A binding site made of helix surfaces poses a problem of mixed chemistry. Here leucine, isoleucine and aromatic side chains lie among glutamates, lysines and a serine, so a binder has to cover nonpolar surface without stranding the polar groups beside it. The target was a helix-turn-helix transcriptional regulator from Arthrobacter, possibly one domain of it, and the binder was a nanobody. Every structure and outcome below came from computational prediction, and no binding was measured.

Target sequence: MNENETPQKPAAVKVLTRSEVASILGIAPKTLANWHSTGIGPPAMRLHGLVRYDEADFIAWYKACKAAS

Starting nanobody: DVQLVESGGGLVQAGGSLRVSCAASGRISSTKYIGWFRQAPGKEREFVAAISWSGGSTYYADSVKGRFTISRDSAKNTVYLQMNSLKPEDTAVYYCAAGDLGSPLVFQYWELFDYWGQGTQVTVSS

In silico complex, binder last:
């Protein structure tokens, strides 16, 4: 892959909070927290002690859930 | 599986109106929602409007509410986007998209739609 082409604006990296992900999924934040504690649901990460969700990983997870249905 | 064919794009003056159409064929029952995204040069595809096949519930991006109307003709498996009060910022390629997303709450994520048309150009001149 050749990164020496014309300079371009970097793609925005977006992280989502637990509340934001729960809202997108239409579930309570407590439900999402329970999923995380039982090892299911969208992949999460800790940023300085806070639980966050990478938007690209969330989209990939959501797509995988759709394919398994 | 599912084929989507757009038509009706063109050049129109600001303040004008245009209707684009999307004819769906194939295994349409595998989709719950059909709608429209648009993409201006250098920008990511953005959600415009969607309608459910069952029940006819409609959904709109805030930027088009009150100006655009999505509708369907279930006998023809065709979806229409009536675009009124057009502005130069509405200039884009308009794509028909369909899928079974589980929820309208994820419409902002174009990656989740399974089937796409080839696009039709809409150009709004000032």
């Amino acid at each position: 892959m050749n990164e020496n082409e014309t300079p371009q604006k970097p793609a925005a990296v977006k992280v989502l909070t637990r509340s934001e992900v729960a809202s997108i999924l239409g579930i309570a934040p407590k439900t999402l927290a329970n999923w995380h504690s039982t090892g299911i649901g969208p992949p999460a990460m800790r940023l300085h002690g806070l639980v966050r969700y990478d938007e690209a990983d969330f989209i990939a997870w959501y797509k995988a859930c759709k394919a398994a249905s | 599986d599912v084929q989507l064919v757009e038509s009706g794009g063109g050049l129109v003056q600001a303040g004008g109106s245009l209707r684009v159409s999307c004819a769906a064929s194939g295994r349409i029952s595998s989709t719950k929602y059909i709608g429209w995204f648009r993409q201006a040069p250098g920008k990511e595809r953005e959600f415009v409007a969607a309608i459910s096949w069952s029940g006819g519930s409609t959904y709109y991006a805030d930027s088009v509410k009150g100006r655009f109307t999505i509708s369907r003709d279930s006998a023809k498996n065709t979806v229409y986007l009536q675009m009124n009060s057009l502005k130069p910022e509405d200039t884009a390629v308009y794509y028909c998209a369909a899928g079974d997303l589980g929820s309208p709450l994820v419409f902002q994520y174009w990656e989740l739609f399974d089937y796409w048309g080839q696009g039709t150009q809409v150009t709004v001149s000032s």

Residues are numbered sequentially along each chain, not by an antibody scheme. The starting nanobody met the target through its CDR3 loop, which reached target I24 and a helical stretch from E55 to K66. Each round edited the template, meaning the best design so far.

## Round 1: Q108Y, E111Y and L112D

Q108Y, E111Y and L112D, all in CDR3, were strongly disfavored by the calculation, which found no reliable pose. Binder Q108 had grazed target I24, E111 had rested on target I59, and L112 had lain against target Y62 and K63. A carboxylate may suit leucine's place poorly, but the three effects could not be separated.

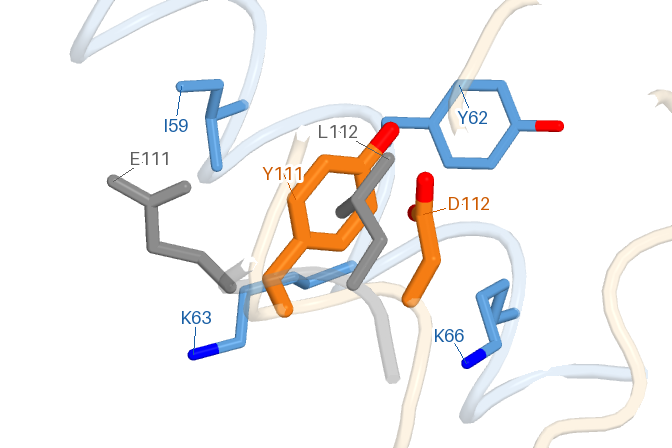
L112D and E111Y overlaid on the template's pose near target I59, Y62, K63 and K66, with old side chains gray, new ones orange and target residues blue. These views use one predicted model apiece and draw its polar contacts as dashes; the text follows the consensus of the predictions, so the two can differ.

## Round 2: Y109I

Y109I, in CDR3, gave a far better predicted binder and became the template. The tyrosine had touched target I24, E55, F58 and I59 and hydrogen-bonded to E55, whereas isoleucine touched only E55 and I59. The nanobody repositioned: its D100 gained a salt bridge to target K66, and its L101 and L105 settled against target Y62 and E20, respectively. Binder V106 left target Y62, and L112 lost target K63 and its backbone hydrogen bond to K66. The smaller side chain probably let the whole loop seat better, outweighing those losses.

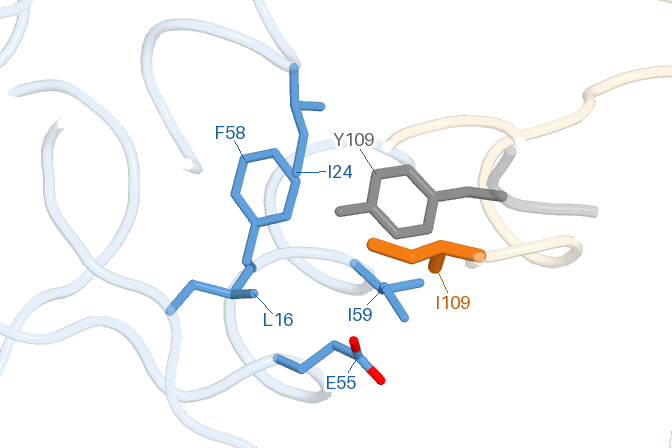
Y109I beside target L16, I24, E55, F58 and I59.

## Round 3: D100E

With D100E, in CDR3, predicted affinity increased, and the edit was kept. Both acids formed a salt bridge with target K66. The gains lay elsewhere: binder S103 now hydrogen-bonded to target S23 and touched I24, while binder D114 hydrogen-bonded to target Y62. Glutamate's extra methylene may have given the loop enough slack to make these contacts.

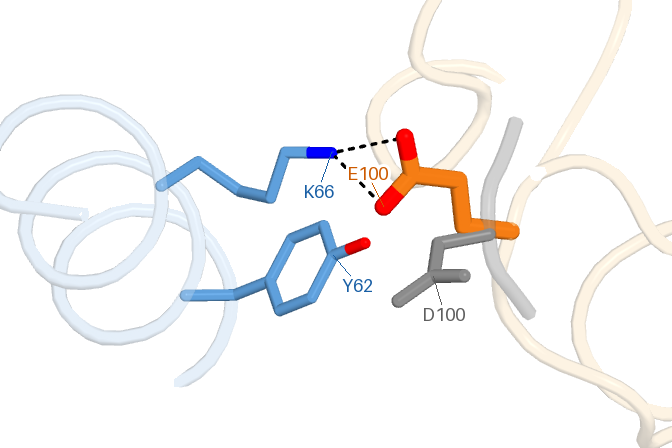
D100E with target Y62 and K66.

## Round 4: L112Y

L112Y made a much poorer predicted binder, with no dependable placement on the target. In the template, binder L112 nestled against target F58, I59 and Y62. A rigid phenol ring was plausibly too bulky for that nonpolar niche.

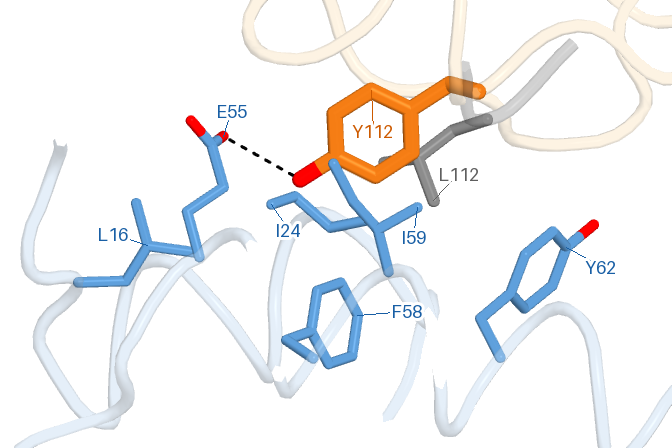
L112Y among target L16, I24, E55, F58, I59 and Y62.

## Round 5: L105H, E111M and L112I

Predicted affinity decreased sharply with the CDR3 edits L105H, E111M and L112I, and the docking became uncertain. Binder L105 had covered target E20 and I24, E111 had touched target I59, and L112 had occupied its niche. Any of the replacements could have upset the fit.

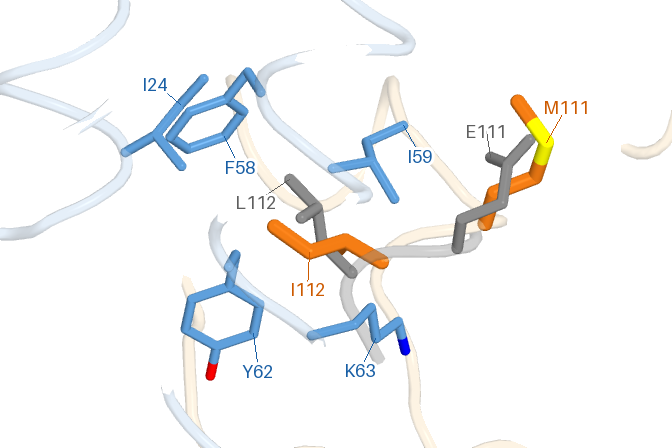
L112I and E111M near target I24, F58, I59, Y62 and K63.

## Round 6: I34M, S57D and S103D

The calculation favored I34M, S57D and S103D, and all three entered the template. Binder positions 34 in CDR1 and 57 in CDR2 made no lasting contact with the target before or after. In CDR3, D103 kept serine's hydrogen bond to target S23 and its contact with I24, and also pressed against S23 as the pose adjusted. A carboxylate is a good acceptor for a serine hydroxyl, although this round could not assign the gain to one edit.

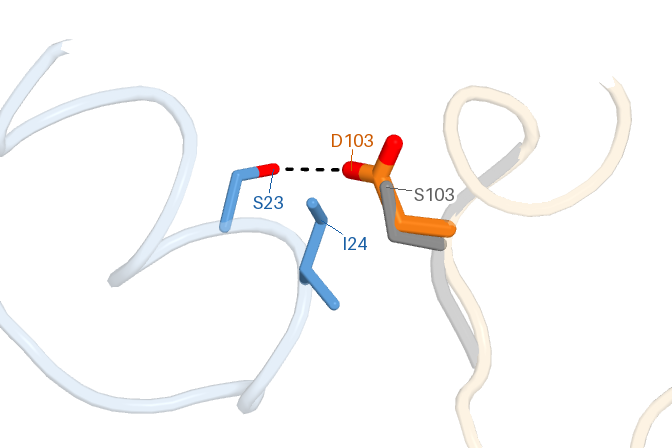
S103D next to target S23 and I24.

## Round 7: D103G

D103G was disfavored by the calculation. Glycine gave up the contacts with target S23 and I24, including the hydrogen bond. The nanobody moved, bringing its V106 onto target I24 but loosening the packing of its D114 against target Y62. A hydrogen-bonding side chain at 103 seemed to help anchor this edge, and glycine's flexibility may have added to the cost.

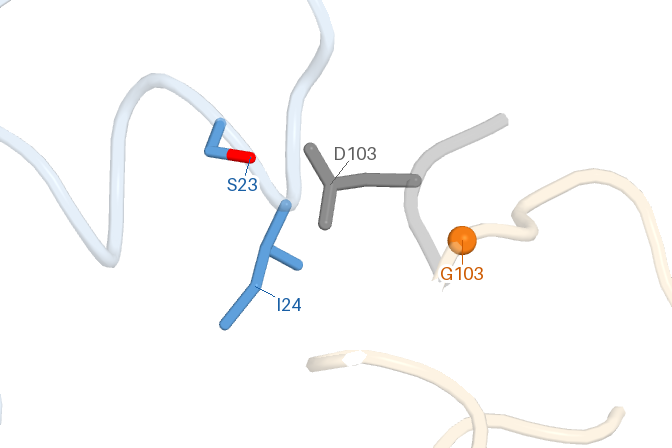
D103G with target S23 and I24.

## Round 8: M34I, D103S and I109Y

M34I, D103S and I109Y restored three starting residues and produced a far poorer predicted binder. Binder position 34 stayed out of contact, and S103 hydrogen-bonded to both the side chain and backbone of target S23. Binder I109, which by now touched target L16, E55 and I59, gave way to a tyrosine that engaged only E55, through packing and a hydrogen bond. Round 2 made the tyrosine the likeliest cause, though it was not isolated here.

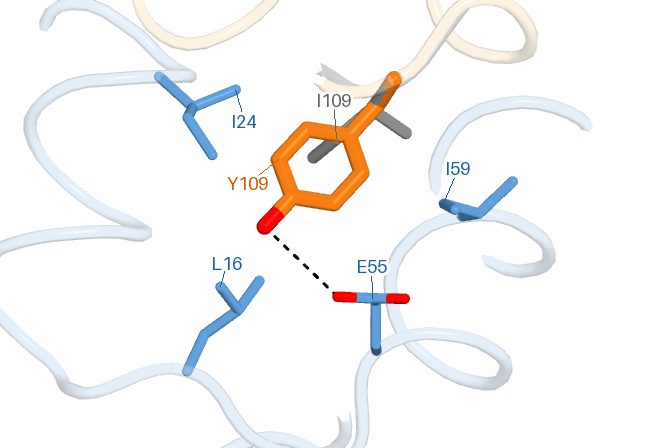
I109Y near target L16, I24, E55 and I59, with the old binder overlaid on the new pose.

## Round 9: L112R

L112R lowered predicted affinity steeply and left no trustworthy pose. It exchanged the leucine against target F58, I59 and Y62 for a long, charged side chain. Burying a guanidinium group there would probably cost hydration with little in return.

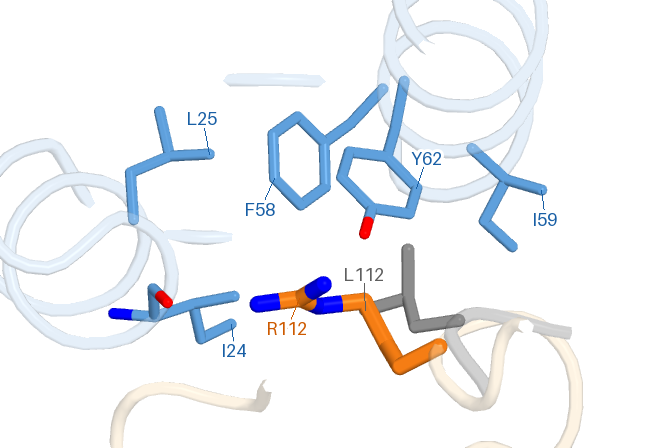
L112R overlaid on the template's pose, with target I24, L25, F58, I59 and Y62.

## Round 10: L101F

The CDR3 edit L101F was heavily disfavored by the calculation. Phenylalanine touched target I24, L25 and Y62 just as leucine had, and binder V106 gained contact with target I24. The contacts did not explain the loss, though a flat ring may fit less snugly than a branched chain.

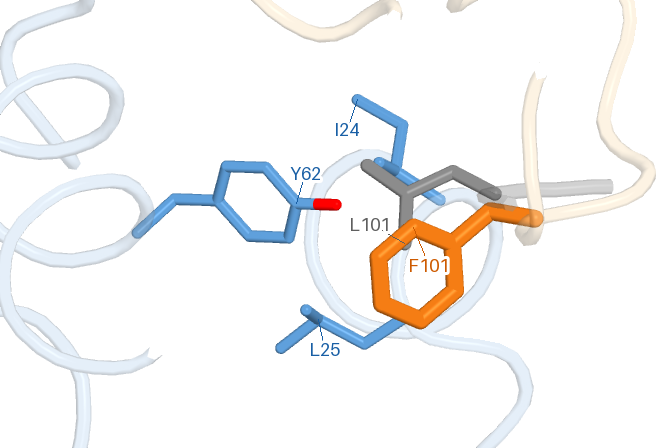
L101F against target I24, L25 and Y62.

## Round 11: L105N

L105N yielded a much poorer predicted binder. Binder L105 had spanned target E20 and I24, while asparagine retained only I24. Although similar to leucine in size, it is polar and presumably made a worse cover for these side-chain carbons.

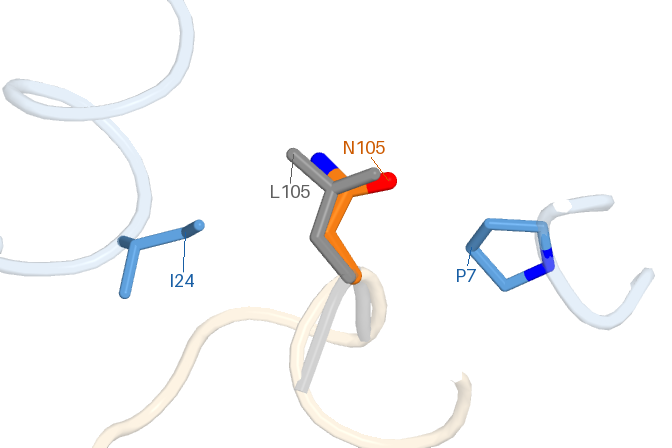
L105N with target P7 and I24, the old binder overlaid on the new pose.

## Round 12: L101Y

Predicted affinity fell a long way with L101Y, and the complex could not be modelled with confidence. Together with round 10, this suggested that aromatic rings were the wrong shape for the patch formed by target I24, L25 and Y62, where leucine had sat.

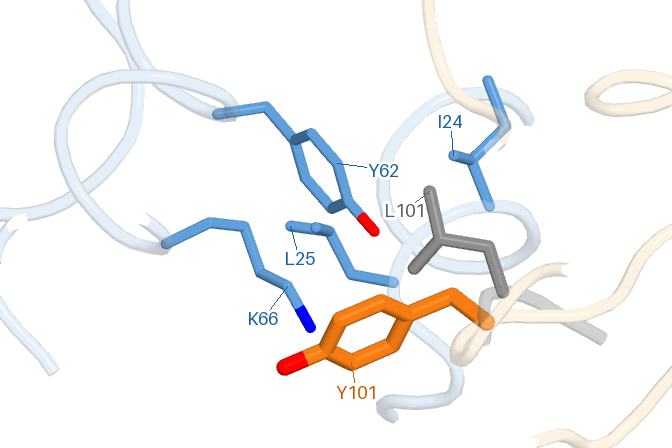
L101Y near target I24, L25, Y62 and K66.

## Round 13: L105P

The calculation strongly disfavored L105P. Proline still touched target E20 and I24, but the pose changed. The backbone of binder G102 hydrogen-bonded to target I24, and the backbones of D103 and P104 to target S23, while D103 lost its earlier hydrogen bond and packing. Proline's constrained backbone probably reshaped the loop, and the new bonds did not compensate.

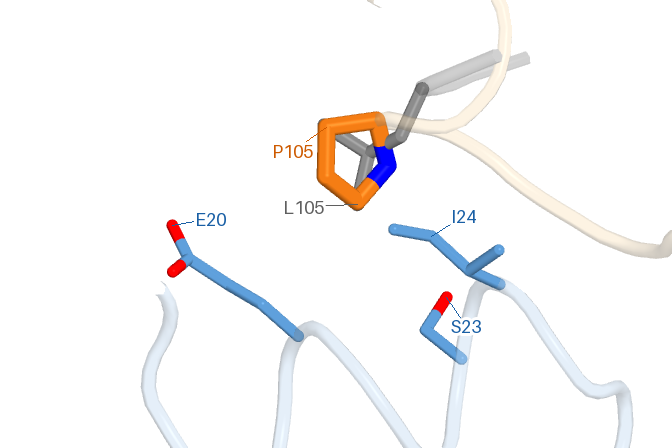
L105P beside target E20, S23 and I24.

## Round 14: Q108D

Q108D was a far poorer predicted binder, and its position on the target was unresolved. Binder Q108 had held no persistent contact, so no lost interaction accounted for this. Repulsion from target E55 or a change in loop conformation was possible.

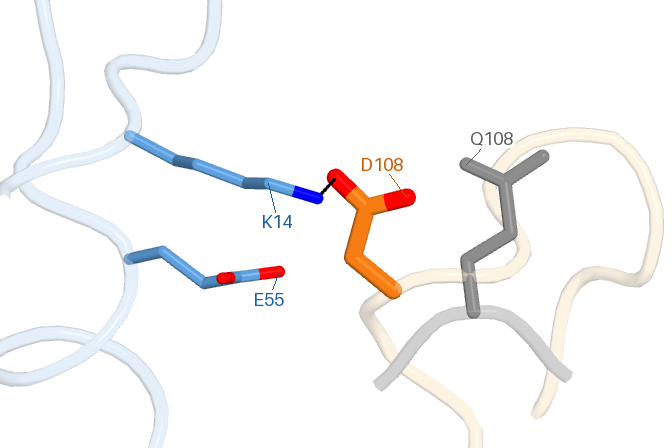
Q108D with target K14 and E55.

## Round 15: L112A

L112A caused a large decrease in predicted affinity, with no convincing pose. A methyl group likely fell short of filling the space that binder L112 had occupied against target F58, I59 and Y62.

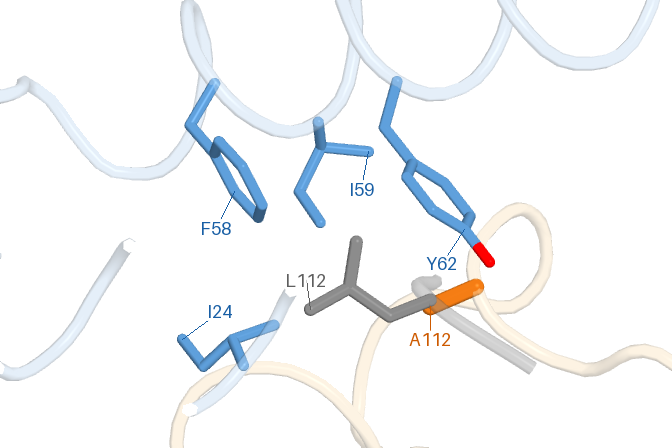
L112A near target I24, F58, I59 and Y62.

## Round 16: L112I

L112I, this time alone, was strongly disfavored by the calculation. Isoleucine kept target I59 and Y62 but lost F58, while binder V106 picked up target I24. The two isomers differ only in where they branch, so this niche apparently selected for shape as well as hydrophobicity.

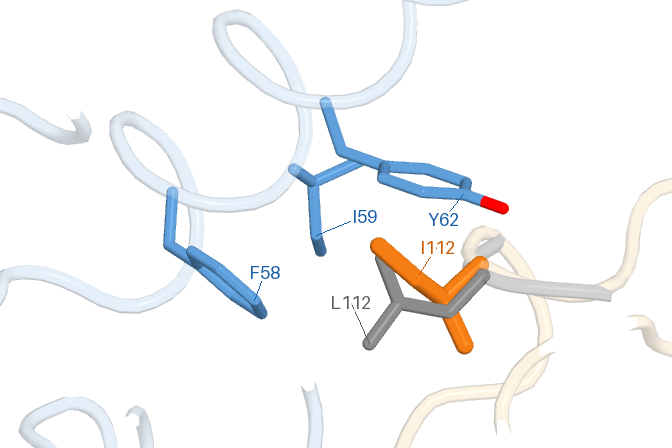
L112I with target F58, I59 and Y62, the old binder overlaid on the new pose.

## Round 17: L101M

With L101M, predicted affinity dropped substantially. Methionine held target I24 and Y62 but missed L25, and binder V106 again touched target I24. Since phenylalanine had reached L25 and still fared badly, leucine's branched shape seemed more important than that contact alone.

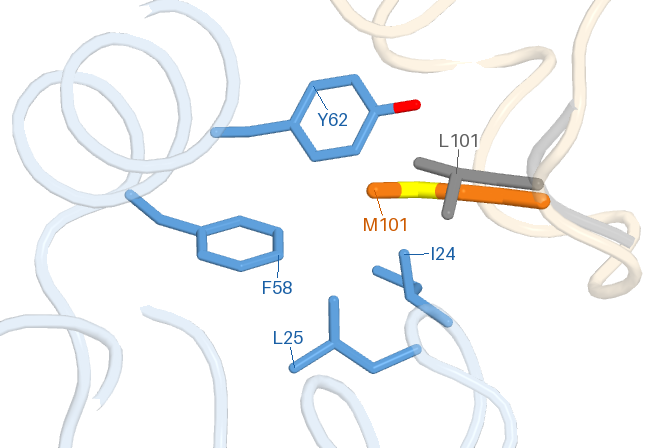
L101M among target I24, L25, F58 and Y62.

## Round 18: L105F, L112P and Y115W

L105F, L112P and Y115W, all in CDR3, gave a much poorer predicted binder that lacked a credible pose. They replaced the leucines covering target E20 and I24 and the F58 niche, along with a tyrosine that had only brushed target K66. Earlier rounds cast suspicion on both leucine edits, but blame could not be apportioned.

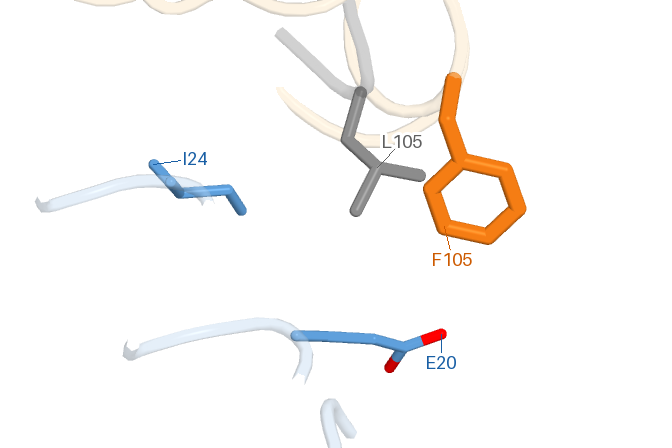
L105F overlaid on the template's pose near target E20 and I24.

## What the target wants

The best design was the template from round 6, carrying I34M, S57D, D100E, S103D and Y109I. It was a far better predicted binder than the start, with a confidently modelled interface.

Final nanobody: DVQLVESGGGLVQAGGSLRVSCAASGRISSTKYMGWFRQAPGKEREFVAAISWSGGDTYYADSVKGRFTISRDSAKNTVYLQMNSLKPEDTAVYYCAAGELGDPLVFQIWELFDYWGQGTQVTVSS

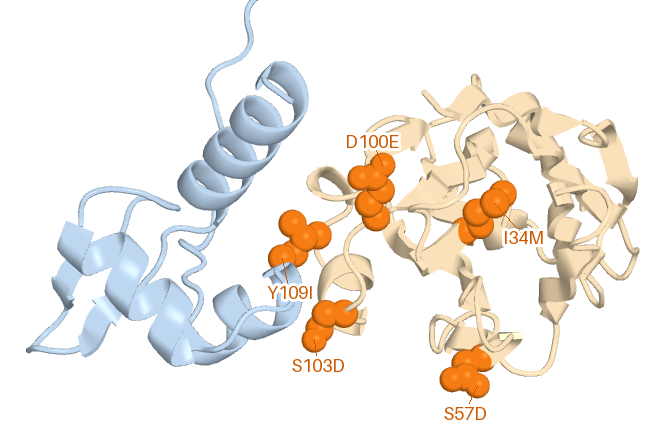
The final complex, with the target pale blue, the binder pale orange and side chains that differ from the start as orange spheres.

The predictions favored a core of branched aliphatic side chains in CDR3: L101 against target I24, L25 and Y62; L105 against target E20 and I24; I109 against target L16, E55 and I59; and L112 against target F58, I59 and Y62. Acidic binder residues completed the interface. E100 and D114 formed salt bridges with target K66, D114 also hydrogen-bonded to target Y62, D103 hydrogen-bonded to target S23, and E111 leaned on target I59.

The calculations argued against tyrosine at binder position 109, glycine at 103, aspartate at 108, and every replacement tried for the leucines at 101, 105 and 112, even close relatives. Above all, they favored a close fit of nonpolar shapes, which extra bulk or added hydrogen bonds did not replace.